The nanobody covered a mostly helical surface of its target, a carboxymuconolactone decarboxylase-like domain-containing protein, where exposed aromatic side chains lay beside a stretch of charged ones. All structures and binding effects described here were computed rather than measured, and they may be mistaken.

Target sequence: MTDMSRTSASFQRFMTDAPAHKAAWFQAIQGLGAASTLDVKTQSLIYIGILAALRLESGIGFHVMEAKARGASREDIISAVLTGLPAAGNAVIGALGPALDAFDGI

Starting nanobody sequence: QLQLVESGGGLVQAGGSLRLSCTASGSAYAEGWFRQGPGKEREFVAYIFVSDGVTYYADSVKGRFTISRDNAKNTLYLQMNSLKSEDTAVYYCAAIVNFGHFVIYVWGKGTRVTVSS

This is the structural model for those sequences.
């Protein structure tokens, strides 16, 4: 796992050119995490499902690792990715490979 | 701007011990150590999550290496015991900044560890 960053060129420009907005975004993420009553494993599994449904696959690997560190099984990852299948359809299936690769350490 | 500075690398004999340090100039979601041996790709060694202190180790280092954090000093440590020649690598401190669907790794410059037989 040589470089875990899969950030788009556009997001890299955002980080460089708009540091104040970057800081505000980071604060919002921290605040939402602090306000949440879910444990970290549960929140990670839910978030994996949301990313799968939205086809935002570049961040899934970290959240899989986060859940695995707290005891999520390989089957839990499969279930999290596919929970949105009835609502989002085929889109969630595309995330299964990247999520399992991250779980398996690839 | 988050910056990471490693220290503590050096030459050590097999079976010996070494402690690496990494100071951070900002906050991160998780912090960890990676390493890159001669002719190899960078590989995961250990993580610690800042919020709850949960740790996770690569199988190759379990029981020999310990990751820890001094939150007051914003300093990450890697205690490396029972070192083997296979542990020879440049060790990189990493910080993980979570922007939701974008997850950013910030790398230090690396510190070299050489384990002689």
């Amino acid at each position: 796992m040589t470089d875990m960053s899969r950030t788009s060129a556009s997001f890299q420009r955002f980080m460089t050119d708009a540091p104040a907005h970057k800081a505000a975004w980071f604060q919002a993420i921290q605040g939402l995490g602090a306000a949440s009553t879910l444990d970290v494993k549960t929140q990670s599994l839910i978030y994996i499902g949301i990313l799968a449904a939205l086809r935002l696959e570049s961040g899934i690997g970290f959240h899989v690792m986060e859940a695995k560190a707290r005891g999520a099984s390989r089957e839990d990852i499969i279930s999290a990715v596919l929970t949105g299948l009835p609502a989002a359809g085929n889109a969630v299936i595309g995330a299964l490979g990247p999520a399992l690769d991250a779980f398996d350490g690839i | 701007q988050l910056q990471l500075v490693e220290s503590g690398g050096g030459l050590v004999q097999a079976g010996g011990s070494l402690r690496l340090s990494c100071t951070a100039s900002g906050s991160a979601y998780a912090e960890g150590w990676f390493r890159q041996g001669p002719g190899k790709e960078r590989e995961f060694v250990a993580y610690i999550f800042v919020s709850d202190g949960v740790t996770y180790y690569a199988d190759s280092v379990k029981g020999r290496f310990t990751i820890s954090r001094d939150n007051a000093k914003n300093t990450l440590y890697l205690q490396m015991n029972s070192l083997k020649s296979e542990d020879t690598a440049v060790y990189y401190c990493a910080a993980i900044v979570n922007f939701g669907h974008f997850v950013i790794y910030v790398w230090g410059k690396g510190t070299r560890v050489t384990v002689s037989s």

Residues are numbered sequentially along each chain, not by an antibody scheme. At the start, binder residues 96 to 105, around the long third loop, met target residues including F11, W25, F26 and F62, while binder residues between 47 and 56 faced the target helix running from F62 to R70. Each variant carried one mutation and was compared with the parent sequence, the best design up to that point.

Following F to Y at position 49, the complex was predicted to be less stable. The binder's phenylalanine had rested against target F62, E66, A69 and R70. Tyrosine adds only a hydroxyl, which may have been hard to accommodate, but the variant could not be placed reliably, so the cause remained uncertain.

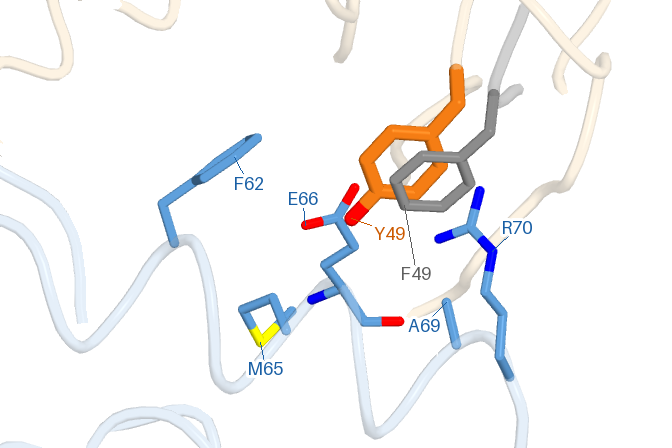
F to Y at binder position 49, with the old side chain in gray, the new one in orange and target F62, M65, E66, A69 and R70 in blue. Dashes in these pictures mark polar contacts in a single prediction; the text goes by what most predictions agree on, which may be fewer bonds.

The variant with Y to L at position 105 roughly kept its predicted affinity. Tyrosine had leaned on target M4, whereas leucine only grazed target M1, and binder H101 picked up a contact with target L51. The ring seemed dispensable, but a tie left the parent sequence in place.

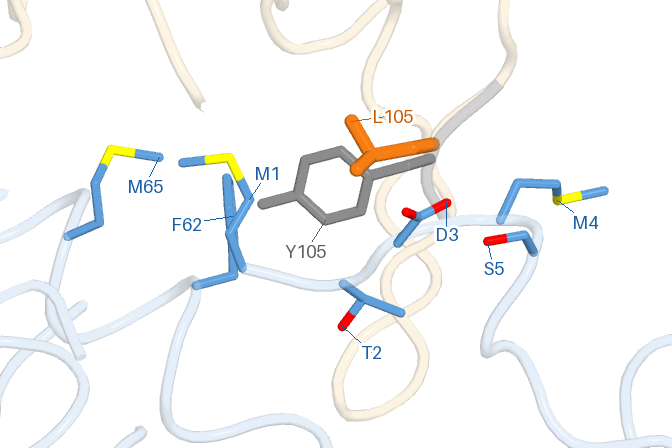
Y to L at binder position 105, with target M1, D3, M4 and F62.

For F to I at position 102, the prediction was enhanced binding. Isoleucine kept the contact with target F11 and gave up the one with T7, while binder F99 lost target I29. Binder Y105 and W107 gained backbone-to-backbone hydrogen bonds with target D3 and M1, respectively. A smaller hydrophobic side chain may have let the target's N-terminus settle alongside the binder. This variant became the parent sequence.

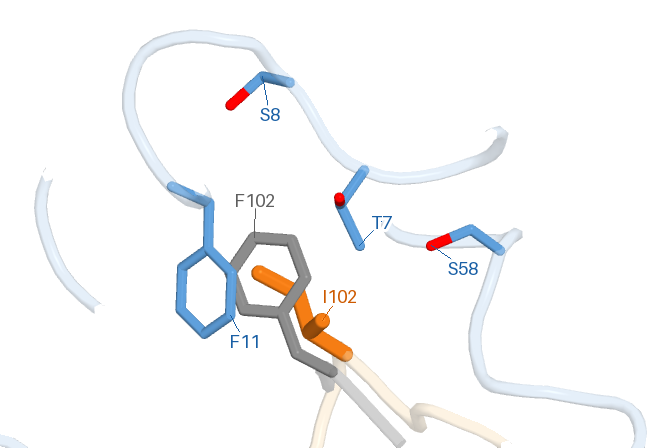
F to I at binder position 102, with target T7, S8, F11 and S58.

After F to H at position 49, the modelled complex was less stable. Histidine still touched target E66 and R70 but lost F62 and A69. Both it and binder Y47 formed hydrogen bonds to target E66, while binder Y29 lost its own. In this background, the new polar contacts apparently did not repay the losses.

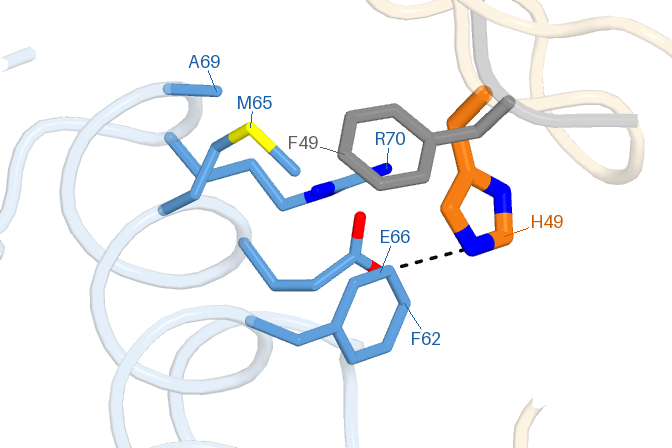
F to H at binder position 49, with target F62, M65, E66, A69 and R70.

The variant with V to L at position 97 gained predicted affinity. In the parent sequence, valine had no consistent contact with the target. Leucine, one carbon longer, reached target F26, and binder Y29 joined it there, suggesting better burial of that aromatic ring. The mutation was carried forward alongside I102.

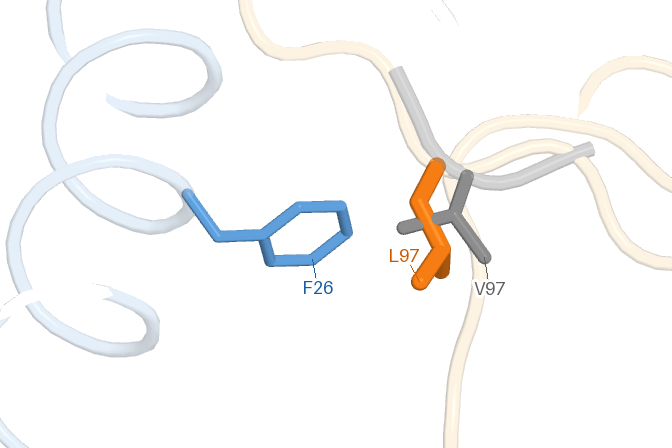
V to L at binder position 97, with target F26.

For V to M at position 103, the prediction was reduced binding. Methionine retained valine's contact with target F62 and added H63. Among other shifts, however, binder Y29 left target F26 and binder F99 lost a backbone hydrogen bond to target W25. The longer side chain may have pushed neighbouring loops out of position.

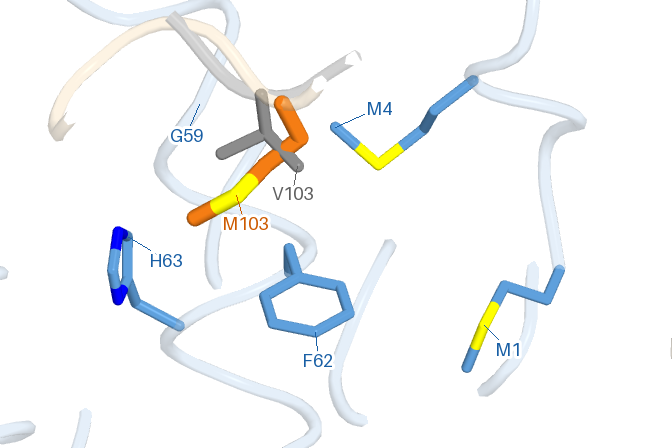
V to M at binder position 103, with target G59, F62 and H63.

Following Y to I at position 105, the complex was computed to be about equally stable. In this parent sequence, tyrosine only brushed target D3 and F62. Isoleucine lay against target D3 and made a backbone-to-backbone hydrogen bond with T2, while binder I104 traded target M15 for M4. The changes seemed to balance, and tyrosine stayed.

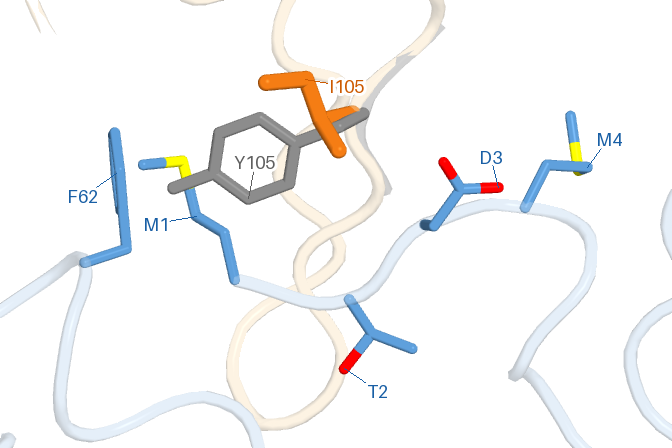
Y to I at binder position 105, with target T2, D3, M4 and F62.

The variant with H to Y at position 101 held about the same predicted affinity and was not adopted. Either ring sat against target W25 and L56, and the hydrogen bonds to target Y47, S58 and G59 persisted. Those bonds came from the binder's backbone, which probably explains why exchanging one ring for another mattered little.

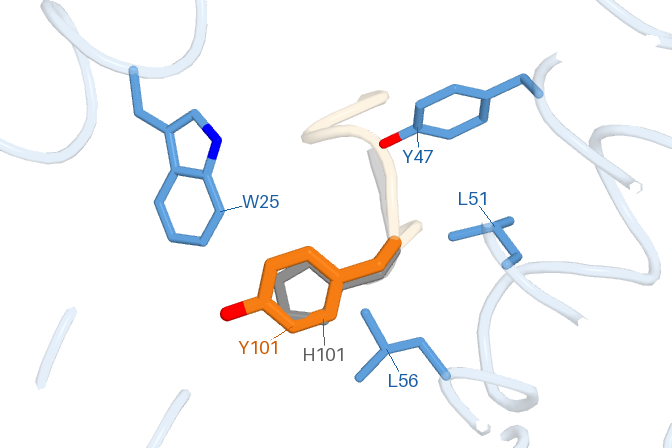
H to Y at binder position 101, with target W25, Y47, L51 and L56.

Changing Y to L at position 29 was predicted to reduce binding. Tyrosine had spanned target F26, F62 and E66, with a hydrogen bond to the glutamate. Leucine, shorter and without a hydroxyl, found no lasting partner, and new contacts from binder F34, Y47 and F49 evidently did not compensate.

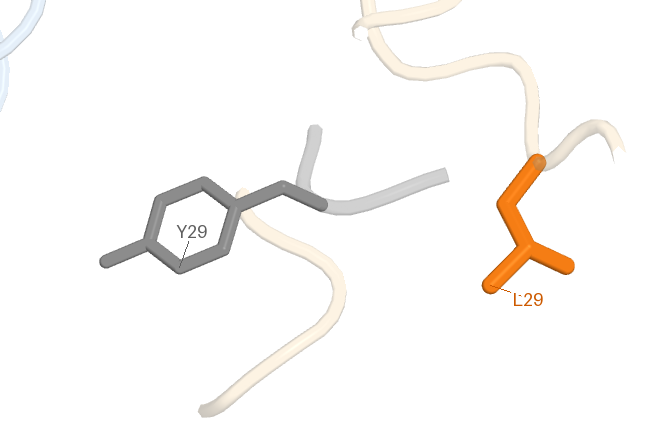
Y to L at binder position 29, with the old binder laid onto the new pose and no target residue near enough to draw.

When F to H at position 49 was tried again, now with L97 present, the modelled complex was more stable. Histidine exchanged phenylalanine's packing for a hydrogen bond to target E66, and binder Y47 again bonded to that glutamate as binder Y29 let go. This time Y29 also gained target Q30, and binder F44 reached target I106. The two backgrounds differed only at position 97, so leucine may have made the rearrangement worthwhile, perhaps by supporting Y29 against target F26. This variant became the parent sequence.

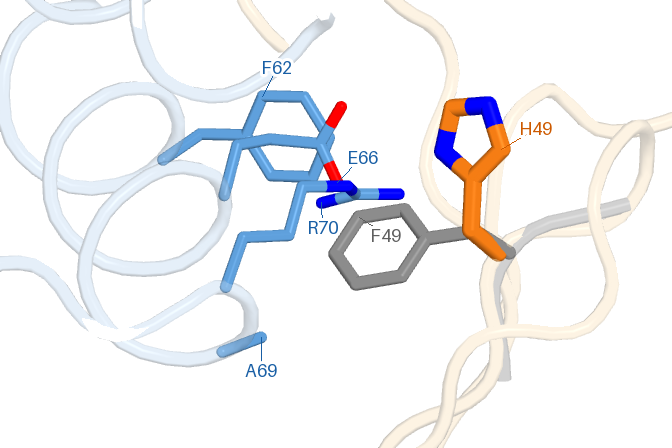
F to H at binder position 49, with target F62, E66, A69 and R70.

The variant with I to K at position 96 lost a great deal of predicted affinity. Isoleucine had pressed against target F62. No trustworthy arrangement emerged for the lysine variant, so the explanation is tentative, but stripping water from a charged group to bury it in a hydrophobic contact is usually costly.

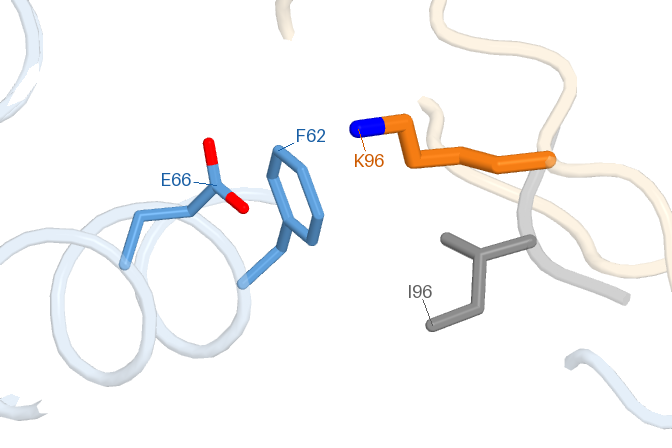
I to K at binder position 96, with target F62 and E66.

For T to L at position 55, the prediction was weaker binding. Threonine and leucine alike made only glancing contact with target A69, and the contacts did not explain the loss.

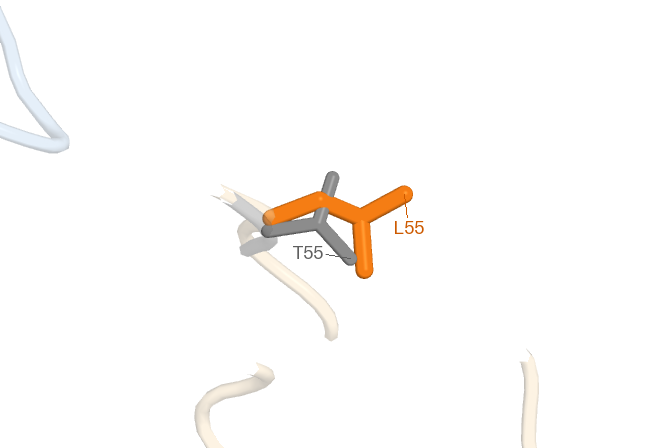
T to L at binder position 55, with no target residue near enough to draw.

Following Y to D at position 47, the complex was predicted to be far less stable. The binder's tyrosine had covered target M65, E66 and A69 and hydrogen-bonded to E66. The variant's placement was too uncertain to interpret, but aspartate would remove the ring's packing surface and could be repelled by the glutamate.

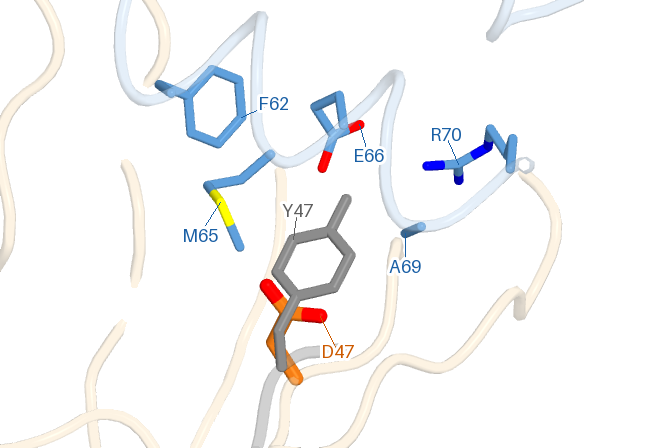
Y to D at binder position 47, with target F62, M65, E66, A69 and R70.

The variant with D to E at position 52 lost predicted affinity. Both acids formed a salt bridge with target R70, but with glutamate, binder H49 lost its hydrogen bond to target E66 and binder V54 lost target A69. Preserving the charge pair with a longer side chain may have displaced these neighbours.

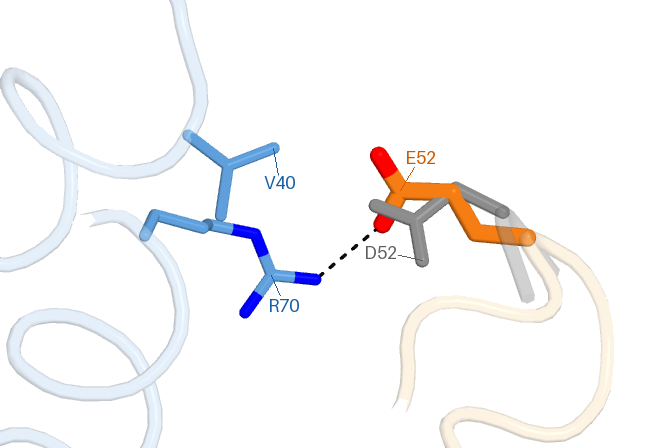
D to E at binder position 52, with target V40 and R70.

Changing V to I at position 103 was predicted to reduce binding sharply. Valine had fitted against target G59 and F62, and isoleucine kept only F62. As with methionine, binder Y29 left target F26 and binder F99 lost its backbone hydrogen bond to target W25. The shared pattern suggested a space too tight for even one more carbon.

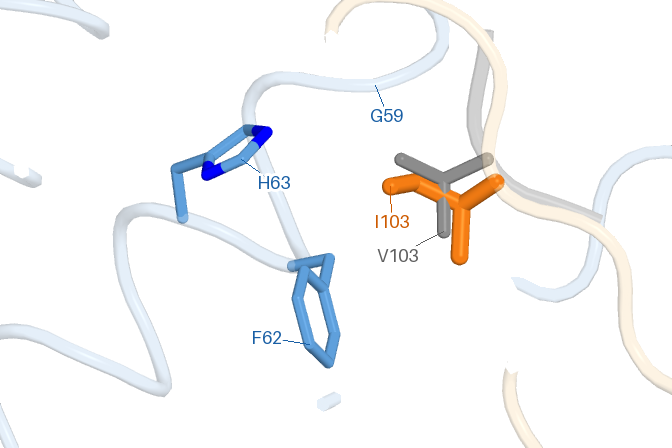
V to I at binder position 103, with target G59, F62 and H63.

After Y to Q at position 56, the modelled complex was far less stable. Tyrosine had lain across target K68, A69 and I106. Glutamine kept K68 and A69 and hydrogen-bonded to the A69 backbone, but lost I106. Binder A30, F44 and Y47 also lost target F62, I106 and A69, respectively. The broad ring probably supported this patch in a way that a flexible amide could not.

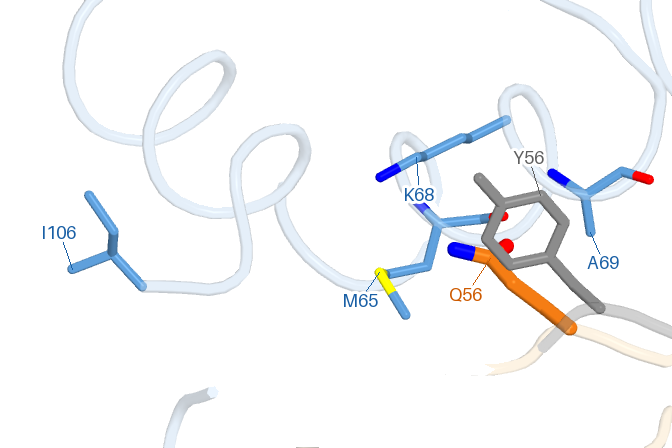
Y to Q at binder position 56, with target M65, K68, A69 and I106.

The best design combined F to I at position 102, V to L at position 97 and F to H at position 49, and its predicted binding was far better than that of the starting nanobody.

Final nanobody sequence: QLQLVESGGGLVQAGGSLRLSCTASGSAYAEGWFRQGPGKEREFVAYIHVSDGVTYYADSVKGRFTISRDNAKNTLYLQMNSLKSEDTAVYYCAAILNFGHIVIYVWGKGTRVTVSS

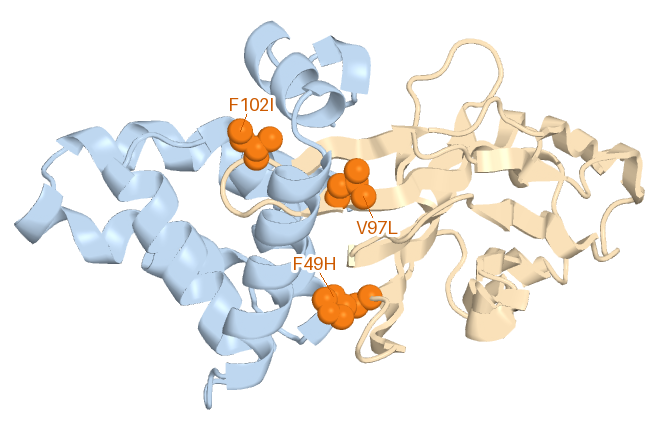
The whole final complex, with the target in pale blue, the binder in pale orange and the changed side chains H49, L97 and I102 as orange spheres.

On the target's aromatic surface, the predictions favored hydrophobic side chains of well-matched size: binder I96 and V103 against target F62, I102 against target F11, and Y29 spanning target F26 and F62. Leucine was preferred to valine at position 97, although its own contact with target F26 was not evident in the final complex. Binder residues 99 to 101 supplied aromatic packing and backbone hydrogen bonds. Position 101 accepted histidine or tyrosine, and position 105 tolerated leucine or isoleucine.

Along the target's charged helix, the predictions favored tyrosines at binder positions 47 and 56, the short acid D52 opposite target R70, and H49 bonded to target E66, though histidine helped only with L97 present. They argued against a charge at binder position 47 or 96, tyrosine at 49, leucine at 55, a larger side chain at 52 or 103, and giving up the ring at 29 or 56.